Target, a YCII-related protein from the PX clade (possibly a single domain of it): MSEEKHLYAIHCLDDQSCGKADGEPRGGSAKRMGNYPAHKEYQAATANPEDPRFINKVSAGPLVDEVDDYMIGSFFLVAATREEAQKFVDNDPFKKEGVWSTISLERYVSVVGVKPHSGNL

Starting binder, a 114-residue nanobody: QVQLVESGGGLVQAEGSLRLSCLVSGDVEIILRLGWYRQAPGKQREFVARITSTNRTKYADSVRGRFTISKDNSKKTLYLQMGSLQPEDTAVYYCRLDSYIIYWGQGTQVTVSS

Predicted starting complex, target first:
């Protein structure tokens, strides 16, 4: 027996105490940039339908500030059970290594735009 | 591979103009910012100009009003229009692309003679 699938919005904000990388301006905090290779590998694995960690990511990307497009967080919209969505975010290296300091997971009901089976978004 | 290839540098007399180009090739997952930096002999590399994904521009004070940064997304090319050039603008100019990591070009020499 499986739980029902819904849309879940996962809103992650970076730890504000990390600051920019020393010596070289980067697209995000030093902690984010240092952990990006592991995060990228995890995101690729979870995007692969043949991987047991697969999750249907309807939309995903970095959150950026308004001035410099500096990365300040991550957003995911996933079609999954609540348990799958929670496991997905909990196993991300950005959570494990404290890149994200604030994480919310909420059930999302699409009124306009994307639906669970709307395809390429 | 992501590659940034600058062109358009050269020798020019003071008060002259040059247009630098930077061709972005390869698969870039996301482009957050594109910019120009320069390094004169014996000096640290310094910021010249940058443009964001929403076309917001920023310039170093030393070039404001003389240089214009722009991009052409269809050609995957970043530009720097340099006018009213002075000998102190002599440097190697580098293209920079900010993604999840930072990419640099190899640079193009600009020499302004008096």
């Amino acid at each position: 027996m499986s739980e029902e699938k819904h849309l879940y919005a996962i809103h992650c904000l970076d730890d504000q105490s990390c600051g920019k990388a020393d010596g070289e301006p980067r697209g995000g905090s030093a902690k984010r940039m240092g952990n990006y290779p592991a995060h990228k590998e995890y995101q690729a694995a979870t995007a692969n339908p043949e991987d047991p960690r697969f999750i249907n990511k309807v939309s995903a990307g970095p959150l950026v500030d308004e001035v410099d497009d500096y990365m300040i967080g991550s957003f995911f919209l996933v079609a999954a059970t609540r348990e799958e969505a929670q496991k997905f975010v909990d196993n991300d290296p950005f959570k494990k290594e404290g890149v994200w300091s604030t994480i919310s997971l909420e059930r999302y009901v699409s009124v306009v735009g994307v639906k669970p089976h709307s395809g390429n978004l | 591979q992501v590659q940034l290839v600058e062109s358009g540098g050269g020798l020019v007399q003071a008060e002259g103009s040059l247009r630098l180009s930077c061709l972005v090739s390869g698969d870039v997952e996301i482009i957050l910012r594109l910019g120009w930096y320069r390094q004169a002999p014996g000096k640290q590399r310094e910021f010249v100009a940058r443009i964001t994904s929403t076309n917001r521009t920023k310039y170093a004070d030393s070039v404001r009003g003389r240089f214009t940064i722009s991009k052409d997304n269809s050609k995957k090319t970043l530009y720097l229009q340099m006018g009213s050039l002075q000998p102190e603008d002599t440097a190697v100019y580098y293209c920079r692309l900010d993604s999840y990591i930072i990419y640099w070009g190899q640079g193009t020499q600009v020499t302004v003679s008096s």

The site on the target combines a nonpolar patch (helix residues M33 and Y36, strand residue P62 and loop residue M71) with two acidic loops, one carrying D22 and E24, the other D68 and D69. The target's C-terminal tail, H117 to L121, also contributes. Numbering is sequential along each chain, and residues belong to the binder unless assigned to the target. All structures and binding outcomes are computational estimates, and none has been measured.

In step 1, L32P, T52N and R56K make the nanobody a poorer predicted binder than the starting design. Beforehand, L32 in CDR1 rests against target M71, while in CDR2, T52 touches target D68, and R56 lies against target V67 and hydrogen-bonds to the backbone of target E66. The variant cannot be placed reliably, so its contacts are unknown. The starting design remains the running best.

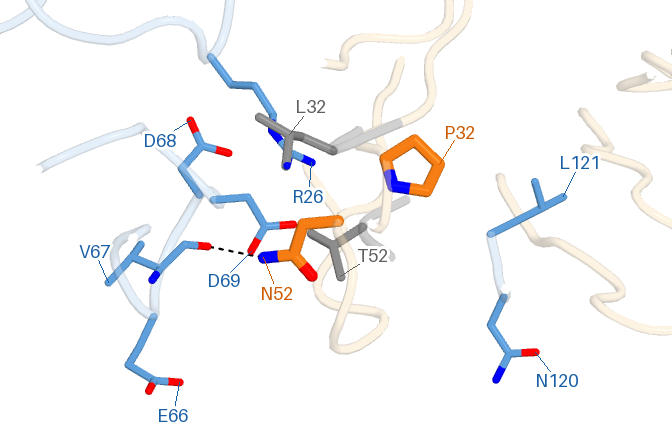
L32P and T52N are shown near target V67, D68 and D69, with old side chains in gray, new ones in orange and target residues in blue. These views use one predicted model apiece and draw its polar contacts as dashes; the text follows the consensus of the predictions, so the two can differ.

In step 2, the K58R variant is predicted to outperform the running best. Both side chains at this CDR2 position form a salt bridge with target D68, although arginine also comes near the positive charge of target R26. The binder shifts, adding a hydrogen bond from Y37 to target E24 and a salt bridge from R96 to target D22, so the gain may come from the new seating. K58R is carried forward.

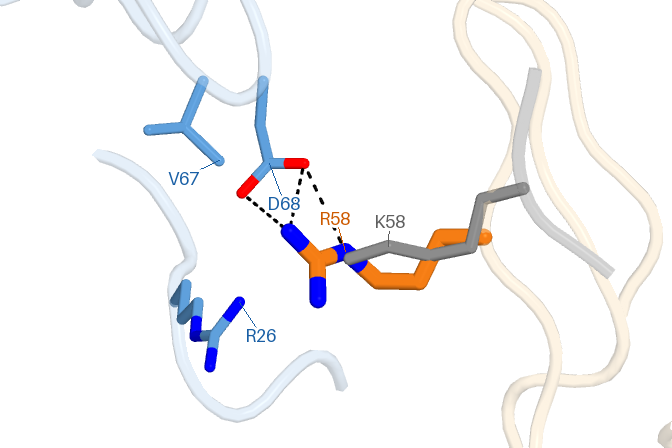
K58R is shown with target R26, V67 and D68.

Step 3 modifies CDR3 through Y100N and I102R, and predicted affinity falls. Y100 lies against target Y36 and P62, whereas N100 hydrogen-bonds to target Y36 and touches target M71 but leaves target P62. R102 turns light contacts into salt bridges with target D22 and E24 and packing against target M33. The new polar contacts may not repay the loss of an aromatic ring, and neither substitution is kept.

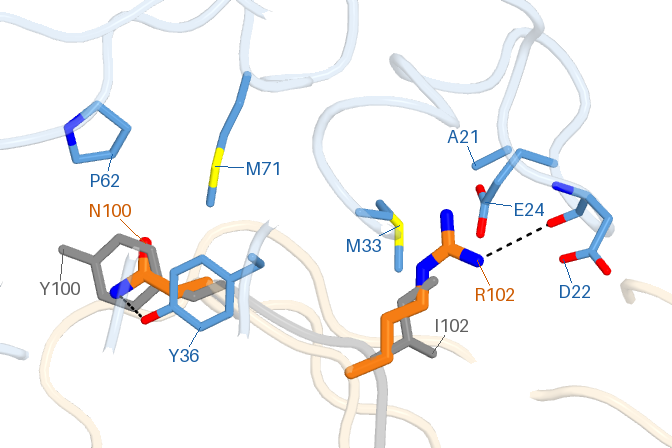
Y100N and I102R are shown with target D22, E24, M33, Y36, P62 and M71.

In step 4, the combination of S53Y, R58N and R96N is a setback in predicted binding. The hydrogen bond from S53 to target D69 disappears, as do the salt bridges from R58 to target D68 and from R96 to target D22. Of the new residues, only N58 keeps a steady contact, with target R26. The binder moves, and although T52 and T54 now hydrogen-bond to target D69, R33 loses its bonds to that loop's backbone. Removing two positive charges plausibly suits this acidic surface poorly.

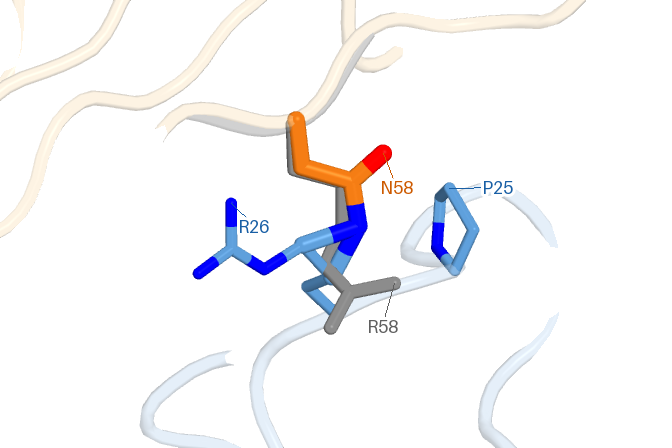
R58N is shown with target P25 and R26, with the old binder laid onto the new pose.

For step 5, T52V with Y100F, the prediction is that binding is up. V52 keeps the threonine's contact with target D68 but not with target D69. F100 retains target Y36 and P62 and adds target M71. Elsewhere, R56 gains a salt bridge to target D68 and R96 loses its bridge to target D22. Each substitution removes a hydroxyl, which may make burial cheaper, but their contributions cannot be separated. Both are carried forward.

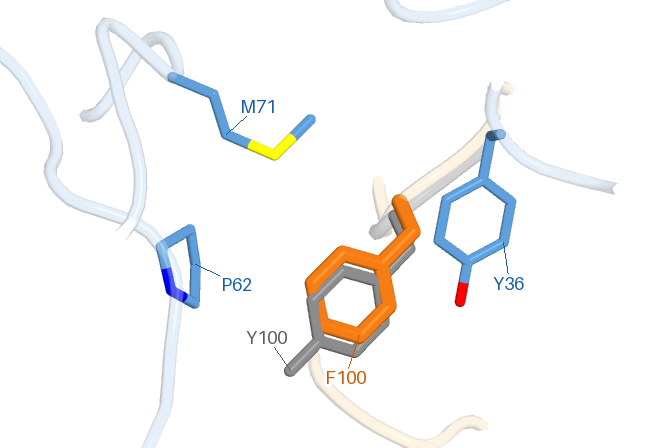
Y100F is shown with target Y36, P62 and M71.

In step 6, I30L, L32I and R96T make the nanobody a much poorer predicted binder than the running best. The original residues meet target P62, M71 and, marginally, E24, respectively, and the variant yields no dependable complex. The two CDR1 substitutions preserve nonpolar character but alter branching, so shape may matter there, although the lost arginine could equally be responsible.

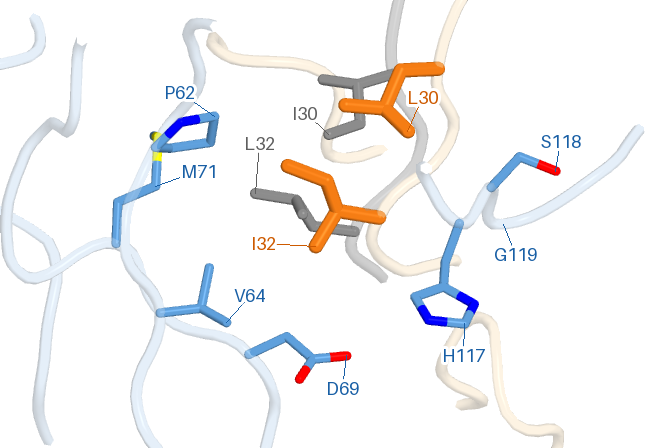
L32I and I30L are shown near target P62, V64 and M71, with the variant laid onto the earlier design's pose.

In step 7, the T57I variant's computed binding parallels that of the running best. Neither threonine nor isoleucine at this CDR2 position engages the target steadily, which probably explains the tolerance. New contacts from V52 to target D69 and from I102 to target E24 bring no clear benefit, and T57 stays.

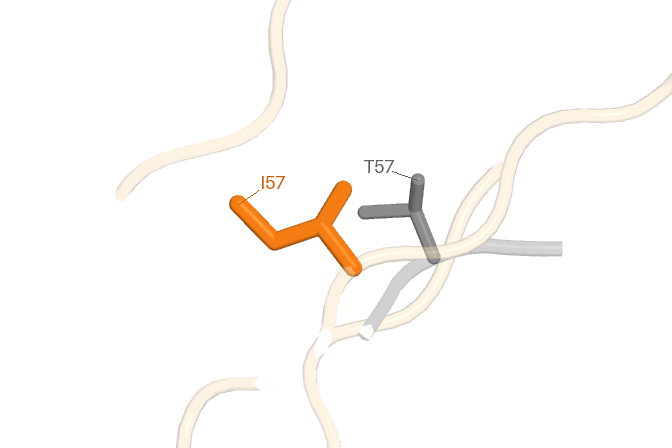
T57I is shown, with no target residue close enough to be drawn.

Step 8 alters CDR1 through I31P and R33P, and predicted affinity falls sharply. In the running best, I31 touches target L121, while R33 hydrogen-bonds to the backbone of target D68 and D69 and lies against target D68 and Y70. No trustworthy arrangement emerges for the variant. Proline cannot donate those hydrogen bonds, and two prolines may also distort the loop.

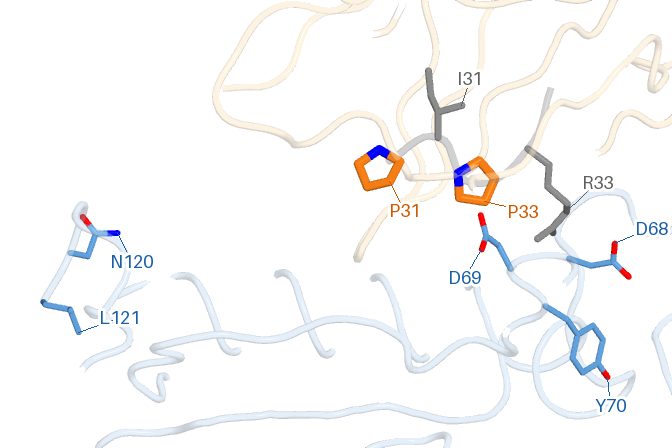
R33P and I31P are shown with target D68, D69, Y70 and L121.

In step 9, I30F with R33M is a large setback in modelled binding. The substitutions replace the residues that meet target P62 and target D68 to Y70, and the variant's position is uncertain. Methionine keeps much of arginine's length without its charge or hydrogen-bond donors, and phenylalanine may be too bulky at position 30. Either could account for the loss.

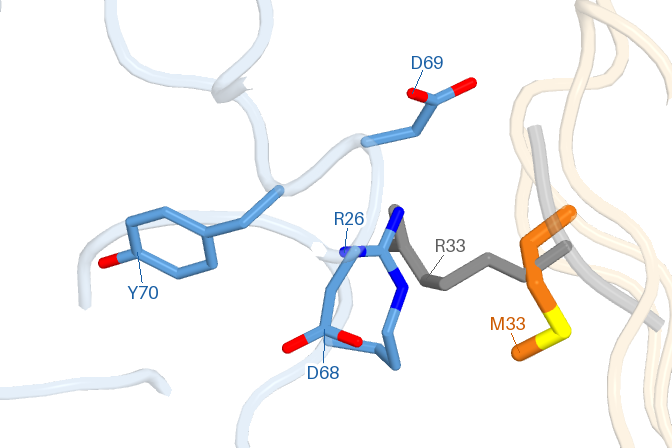
R33M is shown with target R26, D68, D69 and Y70.

For step 10, I31L, R50Y and F100L, the prediction is that binding is down. L31 loses the isoleucine's contact with target L121, and L100 keeps target Y36 and P62 but not target M71. R50 in CDR2 forms salt bridges with target E24 and D68 and a hydrogen bond with target Y70, whereas Y50 touches target P25 and D68 and hydrogen-bonds to the latter. Lost charge pairing and packing plausibly outweigh the contacts gained elsewhere.

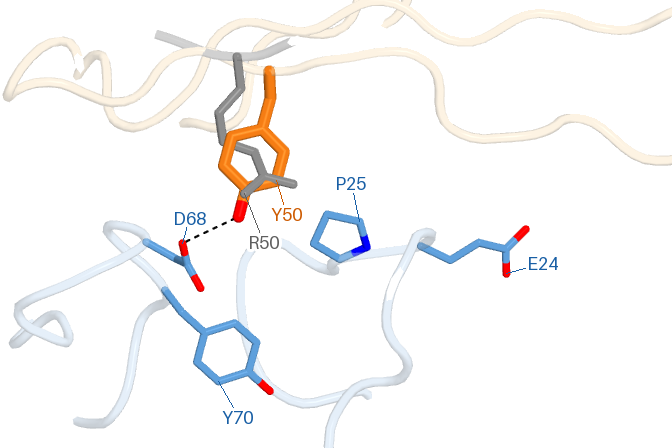
R50Y is shown with target E24, P25, D68 and Y70.

In step 11, I30S makes the nanobody a far poorer predicted binder than the running best. I30 sits against target P62, and with serine the complex is no longer well defined. Because this substitution comes alone, the loss can be assigned to position 30. A larger nonpolar side chain seems to be needed, either to cover the target or to hold CDR1 in shape.

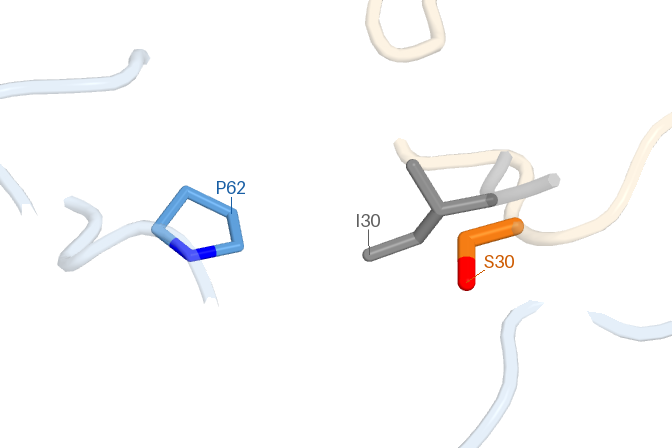
I30S is shown with target P62, with the variant laid onto the earlier design's pose.

In step 12, the variant with R33Y, L34A and S53Y is predicted to underperform the running best by a wide margin. R33 and S53 both hydrogen-bond to the loop carrying target D69, and L34 touches target L121. The new contacts cannot be read with confidence. Tyrosines may fit poorly against that loop, and alanine may be too short to reach the target's tail.

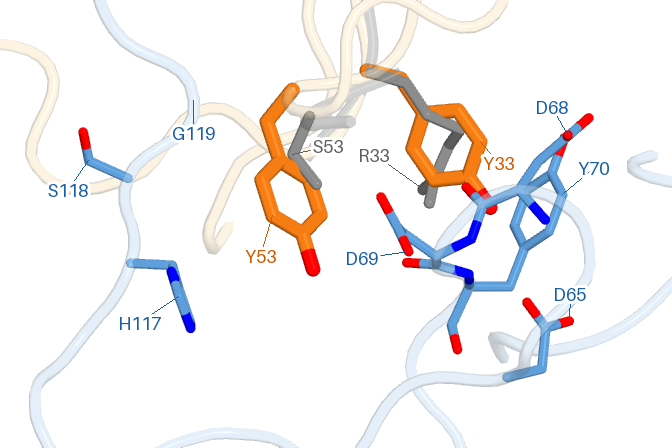
R33Y and S53Y are shown near target D68, D69, Y70 and H117, with the variant laid onto the earlier design's pose.

Step 13 modifies the binder through S53G, T54S and I101M, and predicted affinity rises. G53 gives up the serine's hydrogen bonds to target D69 and only grazes the surface, but S54 bonds to the backbone of target S118, where T54 merely brushed target D69. In CDR3, M101 keeps the isoleucine's contact with target Y36 and extends to target M33. A more pliable CDR2 and wider coverage of the nonpolar patch may both help. All three are carried forward.

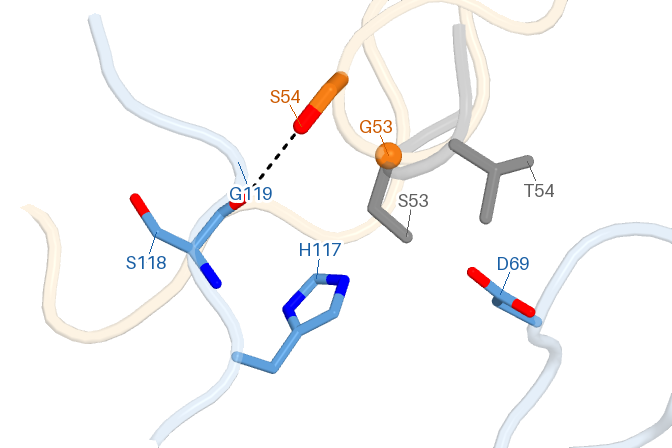
S53G and T54S are shown with target D69, H117, S118 and G119.

In step 14, the set E29Q, F100W and I102M is a large setback in predicted binding. Q29 loses the glutamate's hydrogen bond to target Y36, and M102 keeps target M33 but leaves target E24. R96 also loses its bond to the backbone of target G23. W100 retains the phenylalanine's partners and adds target G61, but this broader contact apparently does not offset the losses, and the larger ring could contribute to them.

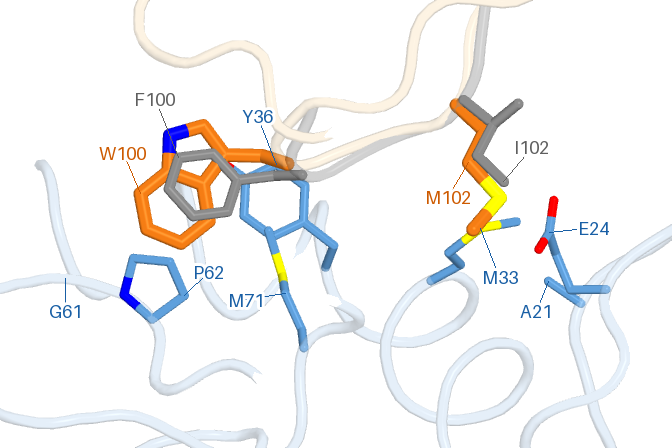
F100W and I102M are shown with target E24, M33, Y36, G61, P62 and M71.

For step 15, G53P with R56L, the prediction is that binding is sharply down. R56 supplies a salt bridge to target D69 and a hydrogen bond to the backbone of target V67, neither of which leucine can form, and P53 loses even the glycine's faint contacts. R50 trades its bond to target Y70 for one to the backbone of target V67, and K71 releases target G119. The pattern suggests a wider disturbance around CDR2.

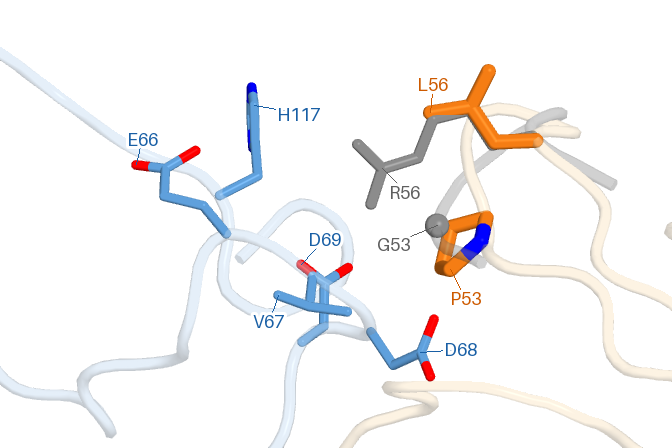
R56L and G53P are shown with target E66, V67, D68, D69 and H117.

In step 16, L32R and F100N make the nanobody a much poorer predicted binder than the running best. L32 and F100 both lean on target M71, and F100 also covers target Y36 and P62. The variant has no reliable placement. Burying charged or polar groups against a nonpolar patch is generally costly, which is a likely explanation.

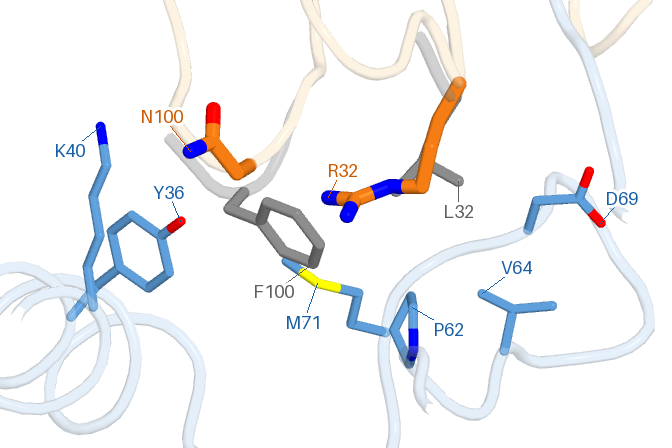
F100N and L32R are shown near target Y36, K40, P62 and M71, with the variant laid onto the earlier design's pose.

In step 17, the variant with G53L and F100L is predicted to underperform the running best greatly. L53 engages more than glycine does, touching target D69 and H117 and bonding to the former through its own backbone. L100 keeps target Y36 and P62 but again misses target M71, while M101 loses target M33 and V52 loses target D69. Thinner coverage of the nonpolar patch may be responsible, although F100L is never tested alone.

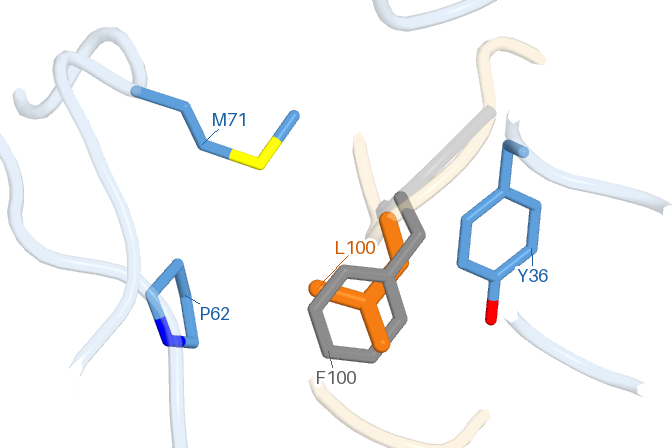
F100L is shown with target Y36, P62 and M71.

The overall best is the design from step 13, which carries T52V, S53G, T54S, K58R, Y100F and I101M. It is predicted to bind far better than the starting design, and its interface is modelled with confidence.

Final binder: QVQLVESGGGLVQAEGSLRLSCLVSGDVEIILRLGWYRQAPGKQREFVARIVGSNRTRYADSVRGRFTISKDNSKKTLYLQMGSLQPEDTAVYYCRLDSFMIYWGQGTQVTVSS

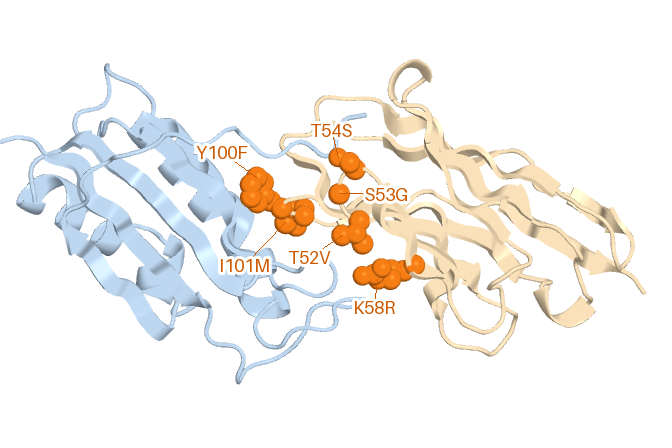
The whole final complex is shown with the target in pale blue, the binder in pale orange and the side chains that differ from the start as orange spheres.

The predictions favor a binder that meets the target's acidic loops with arginines. R50 and R58 pair with target D68, R56 with target D69 and R96 with target E24, while R33 hydrogen-bonds to the backbone of target D68 and D69. Only at position 58 is the preference isolated, with arginine ahead of lysine. Nearby, the compact set V52, G53 and S54 is favored as a group. The target's tail is held by I31, L34 and S54, together with framework residues K71, N73 and K76.

On the nonpolar patch, the predictions favor F100 across target Y36, P62 and M71, supported by nonpolar L32, M101 and I102 and by a hydrogen bond from E29 to target Y36. They also favor keeping I30, even though its contact with target P62 is not prominent in the final model. They argue against serine at position 30 and, on the weaker evidence of combined substitutions, against prolines in CDR1 or CDR2, bulky residues at 53, polar residues at 32, smaller nonaromatic residues at 100 and removal of the interface arginines.